# Substitutions in a minibinder against an HTH cro/C1-type protein

A methionine stands out among the lysines and arginines of the binding site on our target, an HTH cro/C1-type domain-containing protein from Eubacteriales.

Target sequence: MNDKIFGEYLRSLRKSQNPPMTQEQLAKAIGRSKMTVSQFEKGKNAPPQGELLEKIISTLTLTTEQENRLRFLSSESRRTVPCDIEDYFFENPSICKAIRAAQASSANDAFWNELSGRLKKNNDQED

Starting binder sequence: MSDEEIKAWLLSPESNQPGSAEERREAMAKLREALRETTNPELRDQILDDIEDIEDLDAWEAAQ

Backbone model:
């Protein structure tokens, strides 16, 4: 279940902090009870999103990849667009046009991984 | 302790503060007693989480 996948990842990231972060420390930083944090981690509540999710992310020391995976897992569980790219998505209507074309041609995840890798390579060449 | 008293203690500042090794040992003793006494599965889950957090901090401190 996607709620448990998010929760298990959150728990692992929290425990991987140095020193390890307790549920209470995370809860206090985000203005919730430790039982609420436990419920997120066990998949008993829908994952946090929006401002609450961003508070969690800013409280933990994470790589960009870890941040994006948390955002993706929350959005996947809730079937929403990740909040960090929401404005970009709506400001660029041709994104949907491209997605519909890719869907019609049966583009798979390998296609999207290749495209994202190419785009990242272009961004890194600004040096 | 009743389940209501266990829940109140679990949410109190006294149970929730990372502290000295002695404070963690005292908290661990209370958590293990509460674990033996409660039949509420949600309280049991939280007690186990609190125990695990103390164990993580103890292991981290020992590795310093």
């Amino acid at each position: 279940m996607n709620d448990k996948i998010f929760g298990e990842y959150l728990r692992s990231l929290r425990k991987s902090q140095n020193p390890p972060m307790t549920q209470e420390q995370l809860a206090k930083a985000i203005g919730r009870s430790k039982m609420t944090v436990s419920q997120f981690e066990k998949g008993k509540n829908a994952p946090p999103q929006g401002e609450l999710l961003e508070k969690i992310i800013s409280t933990l020391t994470l790589t960009t990849e870890q941040e994006n995976r948390l955002r993706f897992l929350s959005s996947e569980s809730r079937r929403t667009v990740p909040c960090d790219i929401e404005d970009y998505f709506f400001e660029n209507p041709s994104i949907c046009k491209a997605i519909r074309a890719a869907q019609a041609s049966s583009a798979n995840d390998a296609f999207w991984n290749e495209l994202s890798g190419r785009l990242k390579k272009n961004n890194d060449q600004e040096d | 302790m009743s389940d209501e008293e266990i829940k109140a203690w679990l949410l109190s500042p006294e149970s929730n503060q990372p502290g000295s090794a002695e404070e963690r040992r005292e908290a661990m003793a209370k958590l293990r007693e509460a674990l033996r006494e409660t039949t509420n599965p949600e309280l049991r889950d939280q007690i186990l989480d609190d125990i695990e957090d103390i164990e993580d901090l103890d292991a981290w401190e020992a590795a310093q």

All structures here are computed, as is every verdict on whether a substitution helps, harms or preserves binding; nothing is measured.

The 64-residue binder lays helix 3 along the site, with further contacts from helix 1 and the loop after it. Each design is made from the best so far, called the parent. Residues belong to the binder unless marked as the target's.

## D56Q and W60Q

With D56Q and W60Q, the design ranks far worse than the start. D56 forms a salt bridge with target K15, while W60 hydrogen-bonds to target N18 and lies against target P19 and P20. The glutamines keep only the contacts with target P20. Losing either the charge or the ring, a natural partner for proline, could explain the drop.

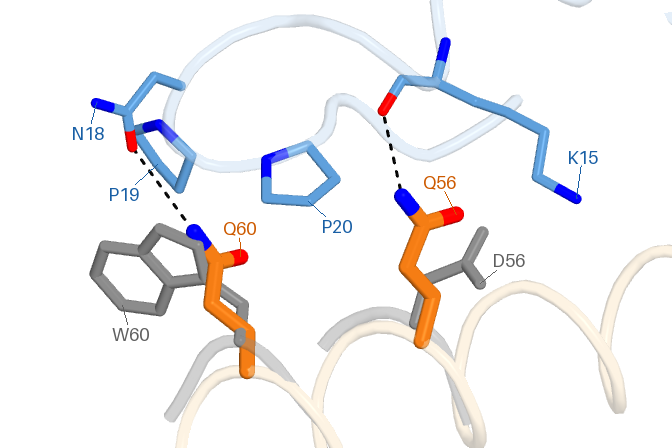
D56Q and W60Q, with old side chains gray, new ones orange, and target K15, N18, P19 and P20 blue. Throughout, dashed lines are the polar contacts of just the one model drawn; the discussion ignores those that don't recur across predictions.

## K7F, I51M and D53Q

Predicted binding is stronger with K7F, I51M and D53Q. Position 53 gives up a salt bridge to target R14 but keeps its contacts with target T22 and the Q23 backbone, adding packing and another hydrogen bond to target Q23. Neither F7 nor M51 touches the target steadily here, although K7 rested on target M35. The contacts point to Q53 without isolating it. This design becomes the parent.

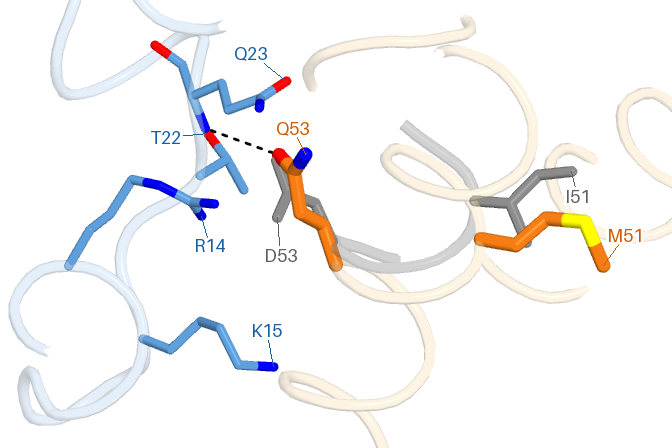
D53Q and I51M, shown with target R14, K15, T22 and Q23.

## Q17N, D49E and D50N

Combining Q17N, D49E and D50N makes predicted binding far weaker. D49 pairs with target R11 and K42; the longer glutamate pairs with target R11 and R14 and approaches the like charge of target E41. N50 reduces a salt bridge with target K34 to a hydrogen bond. A new hydrogen bond from N17 to target T22 apparently cannot compensate.

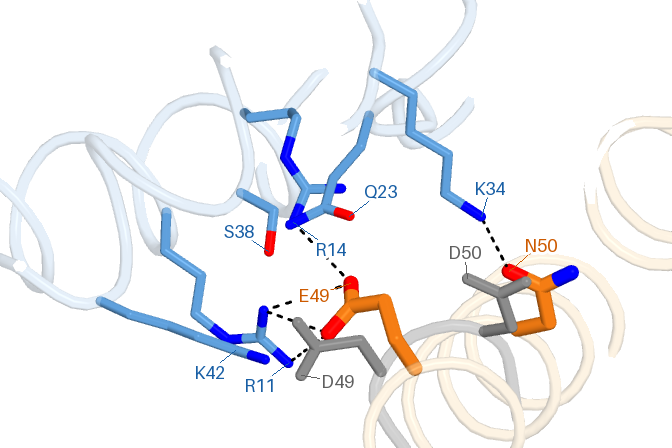
D49E and D50N among target R11, R14, Q23, K34, S38 and K42.

## Q46K and E52V

The Q46K and E52V design ranks far worse, and it cannot be placed reliably on the target. In the parent, Q46 hydrogen-bonds to target Q23, S38 and K42, and E52 pairs with target R11 and K15. Adding a positive charge and removing a negative one probably suits this basic surface poorly.

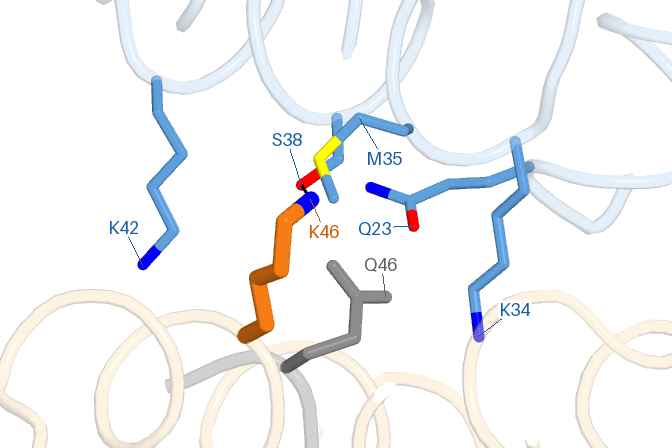
Q46K with target Q23, K34, M35, S38 and K42.

## L11F and N16S

L11F and N16S leave the ranking about the same. F11 keeps leucine's contact with target M35 and also reaches target K34, while S16 loses asparagine's contacts with target E24 and K34. A gain may offset a loss, or both may matter little. The parent is retained.

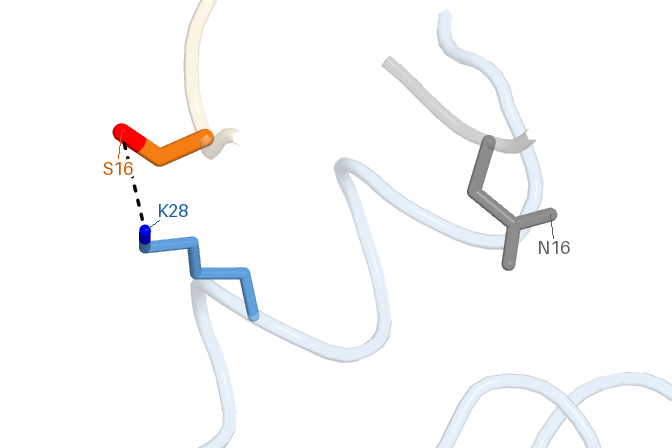
N16S near target K28, with the old binder laid onto the new pose.

## L10Q, N16T and L57M

Predicted binding becomes far weaker with L10Q, N16T and L57M. Hydrogen bonds to target K34 disappear from both the backbone at position 10 and residue 16, and L11 loses its packing against target M35. Position 57 shifts from target P20 to P19. A loosened hold around helix 1 is a plausible cause.

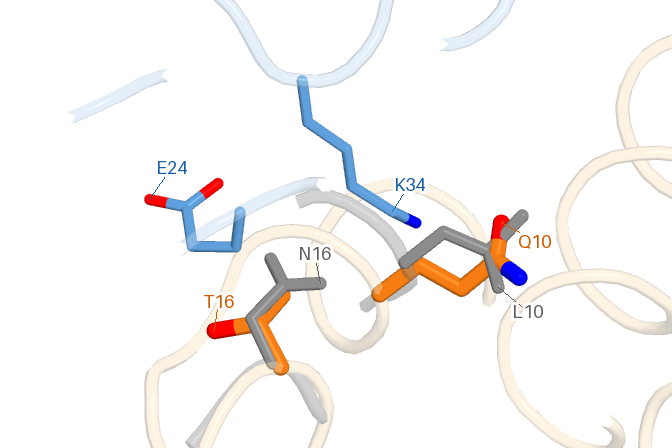
N16T and L10Q beside target E24 and K34.

## Q53D and W60R

Together, Q53D and W60R rank far worse than the parent. D53 forms salt bridges with target R14 and K15 but loses glutamine's extra contacts with target Q23. R60 touches the same residues as tryptophan, though its charge may be unwelcome here. More salt bridges do not guarantee a better prediction.

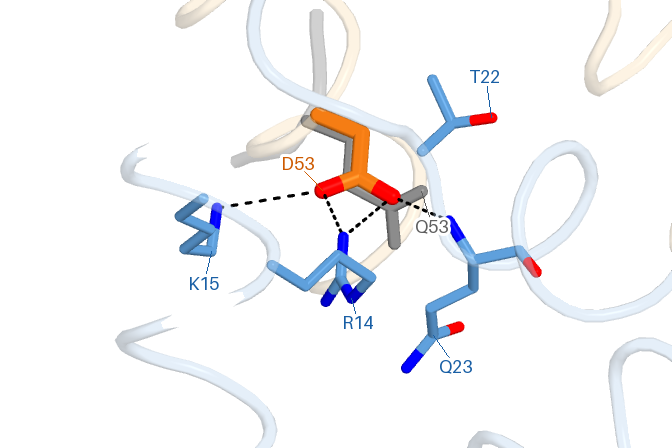
Q53D with target R14, K15, T22 and Q23.

## N16W and E52L

N16W with E52L weakens predicted binding. W16 rests against target T22, abandoning target E24 and K34. Leucine cannot replace the salt bridges from E52 to target R11 and K15, and finds no lasting contact. Either loss could contribute.

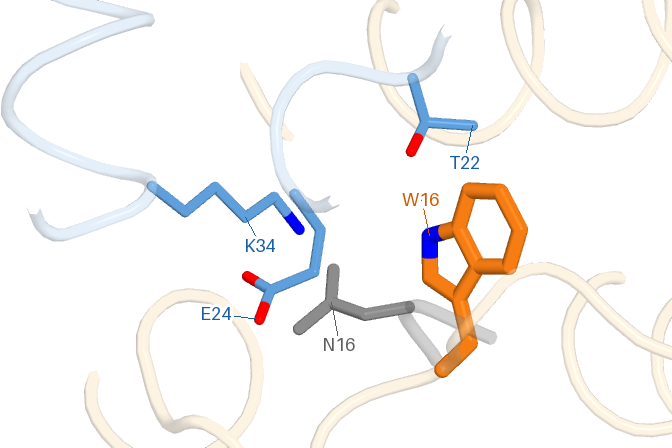
N16W alongside target T22, E24 and K34.

## N16E, D49Q and D56S

The design carrying N16E, D49Q and D56S ranks far worse. E16 puts a negative charge beside target E24. Q49 hydrogen-bonds to target R11 and Q23 but has no salt bridges, and S56 loses the one to target K15. Charge seems to be removed where it complements the target and added where it repels.

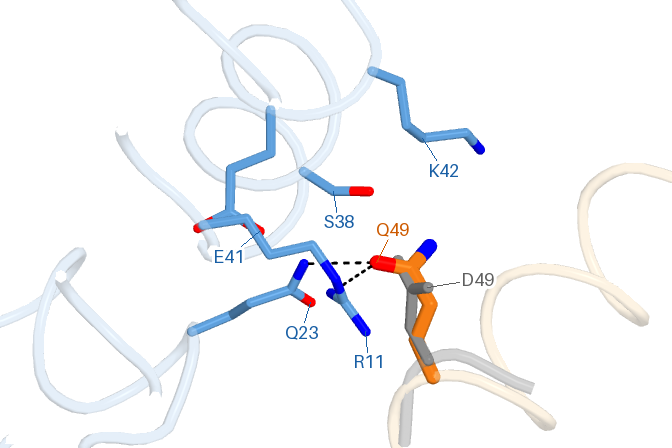
D49Q among target R11, Q23, S38, E41 and K42.

## Q17F, D50G and E52R

Q17F, D50G and E52R give far weaker predicted binding, with no dependable pose to inspect. In the parent, Q17 only grazes the target, whereas D50 and E52 both form salt bridges. Glycine may also destabilize helix 3, and R52 would probably repel target R11 and K15.

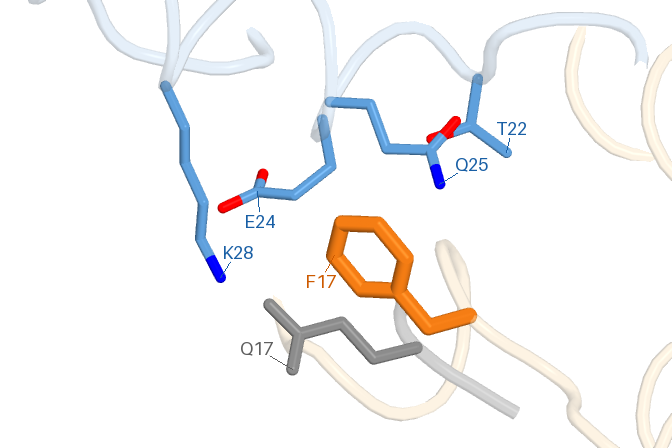
Q17F with target T22, E24, Q25 and K28.

## Q46N and D50W

The ranking is far worse after Q46N and D50W. The shorter N46 still touches target M35 but loses glutamine's hydrogen bonds, suggesting that reach matters. W50 exchanges the salt bridge with target K34 for packing against target T22. Gains elsewhere, including a salt bridge from D45 to target K44, appear insufficient.

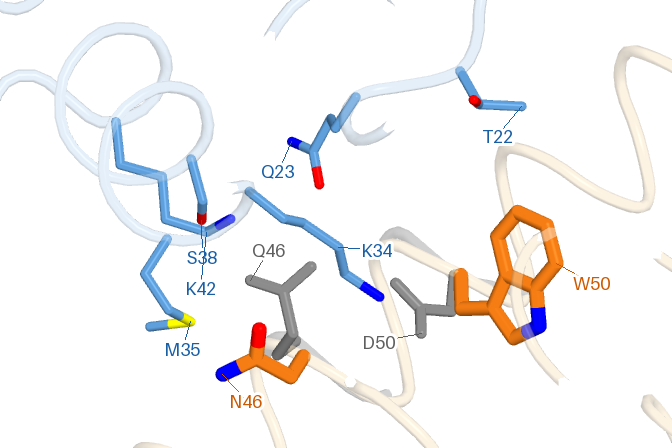
Q46N and D50W amid target T22, Q23, K34, M35, S38 and K42.

## L11E and E52T

Binding is predicted to be weaker with L11E and E52T. E11 still lies against target M35, but brings a charge to a nonpolar contact. T52 merely brushes target K15, so the missing salt bridges of E52 are again a likely cost.

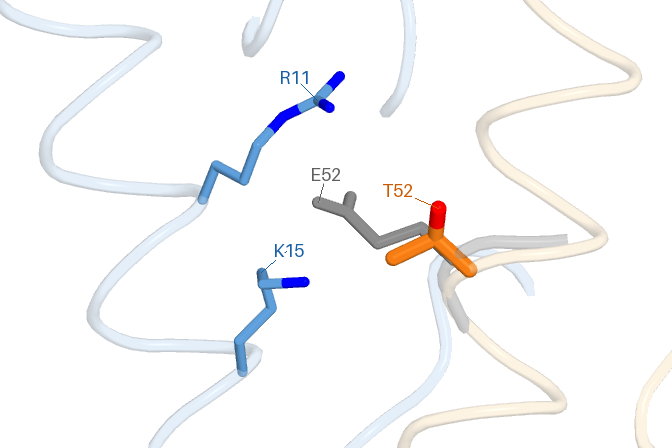
E52T beside target R11 and K15.

## A27I and D58N

A27I and D58N yield a design that ranks better. Neither position has a steady target contact before or after. L11 gains packing against target K34, but the contacts do not clearly explain the improvement. Both substitutions join K7F, I51M and D53Q in the new parent.

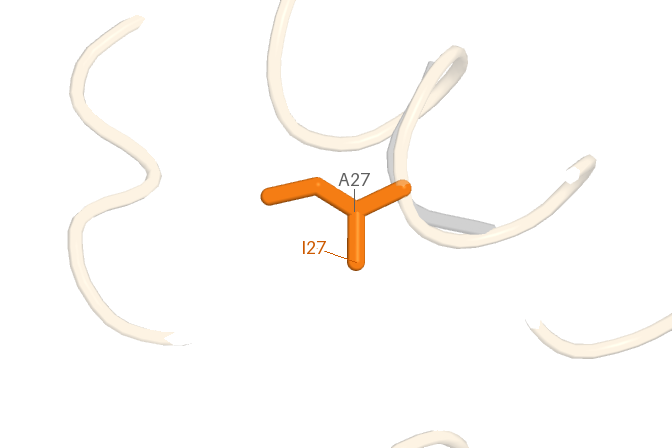
A27I, with no target residue close enough to draw.

## D50E, E52S and W60Q

Against this parent, D50E, E52S and W60Q rank far worse, and the binder's placement is uncertain. The substitutions lengthen the acid that pairs with target K34, remove the acid serving target R11 and K15, and take away the ring against target P19 and P20. Their individual costs cannot be separated.

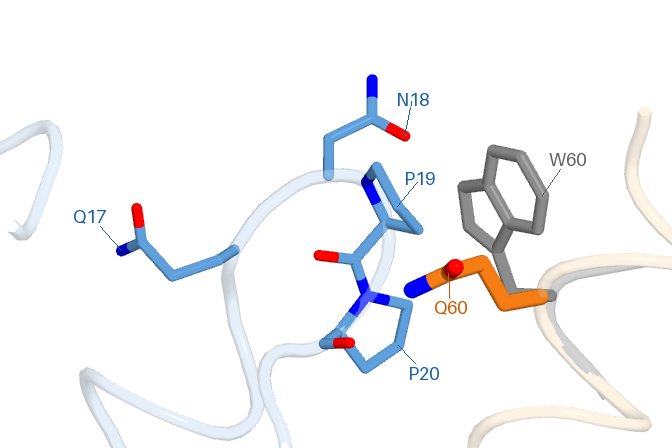
W60Q with target Q17, N18, P19 and P20, the variant laid onto the earlier design's pose.

## F7K, E37Q and Q53D

Predicted binding weakens with F7K, E37Q and Q53D. In this parent F7 does touch target M35, as does its lysine replacement, while position 37 makes no steady contact either way. D53 regains the salt bridge to target R14 at the expense of packing and a hydrogen bond with target Q23. That again suggests a preference for glutamine, without proving it.

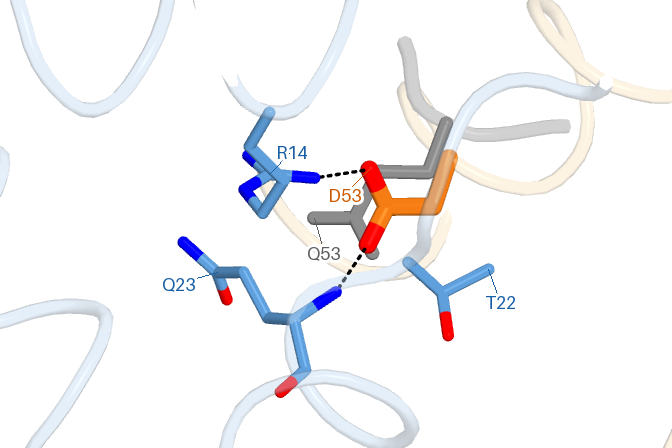
Q53D next to target R14, T22 and Q23.

## Q46M, E52M and D56S

With Q46M, E52M and D56S, the design ranks far worse and has no trustworthy pose. Methionine cannot reproduce the hydrogen bonds from Q46 to target Q23 and S38, and both acids paired with target K15 are gone. Helix 3 probably loses too many polar anchors.

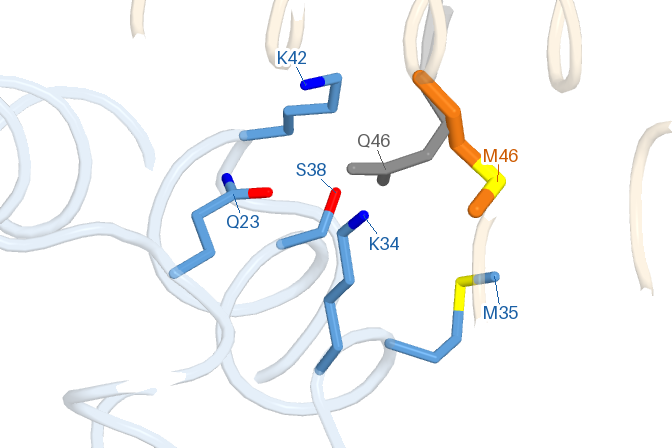
Q46M with target Q23, K34, M35, S38 and K42.

## The final design: K7F, A27I, I51M, D53Q and D58N

The best design is the parent established by A27I and D58N. It ranks far better than the start, and its interface is predicted with confidence.

Final binder sequence: MSDEEIFAWLLSPESNQPGSAEERREIMAKLREALRETTNPELRDQILDDMEQIEDLNAWEAAQ

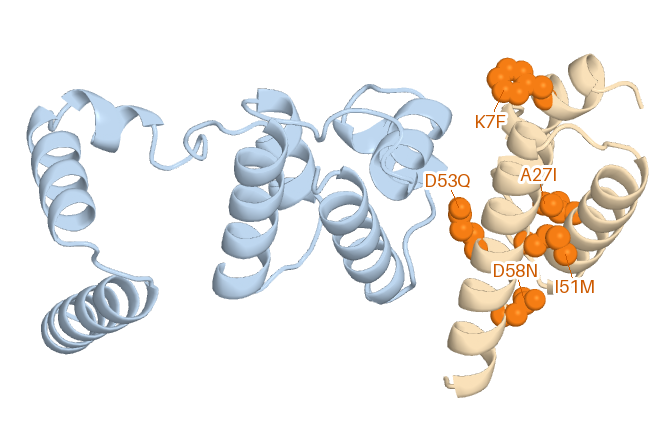
The whole final complex, with the target pale blue, the binder pale orange and side chains that differ from the start as orange spheres.

## What this target wants from a binder

The predictions favor an acidic face on helix 3: D49 for target R11 and K42, D50 for target K34, E52 for target R11 and K15, and D56 for target K15. They favor neutral glutamines at 46 and 53, hydrogen-bonding to target Q23, and tryptophan at 60 against target P19 and P20. Nonpolar F7 and L11 cover target M35, while N16 and the L10 backbone hold target K34. Positions 11 and 16 tolerate at least the pairing of phenylalanine and serine.

Because every design changes several residues, these preferences are inferences. They argue against neutralizing, reversing or lengthening the interface acids, replacing Q46 or W60, and placing negative charge near target E24 or E41.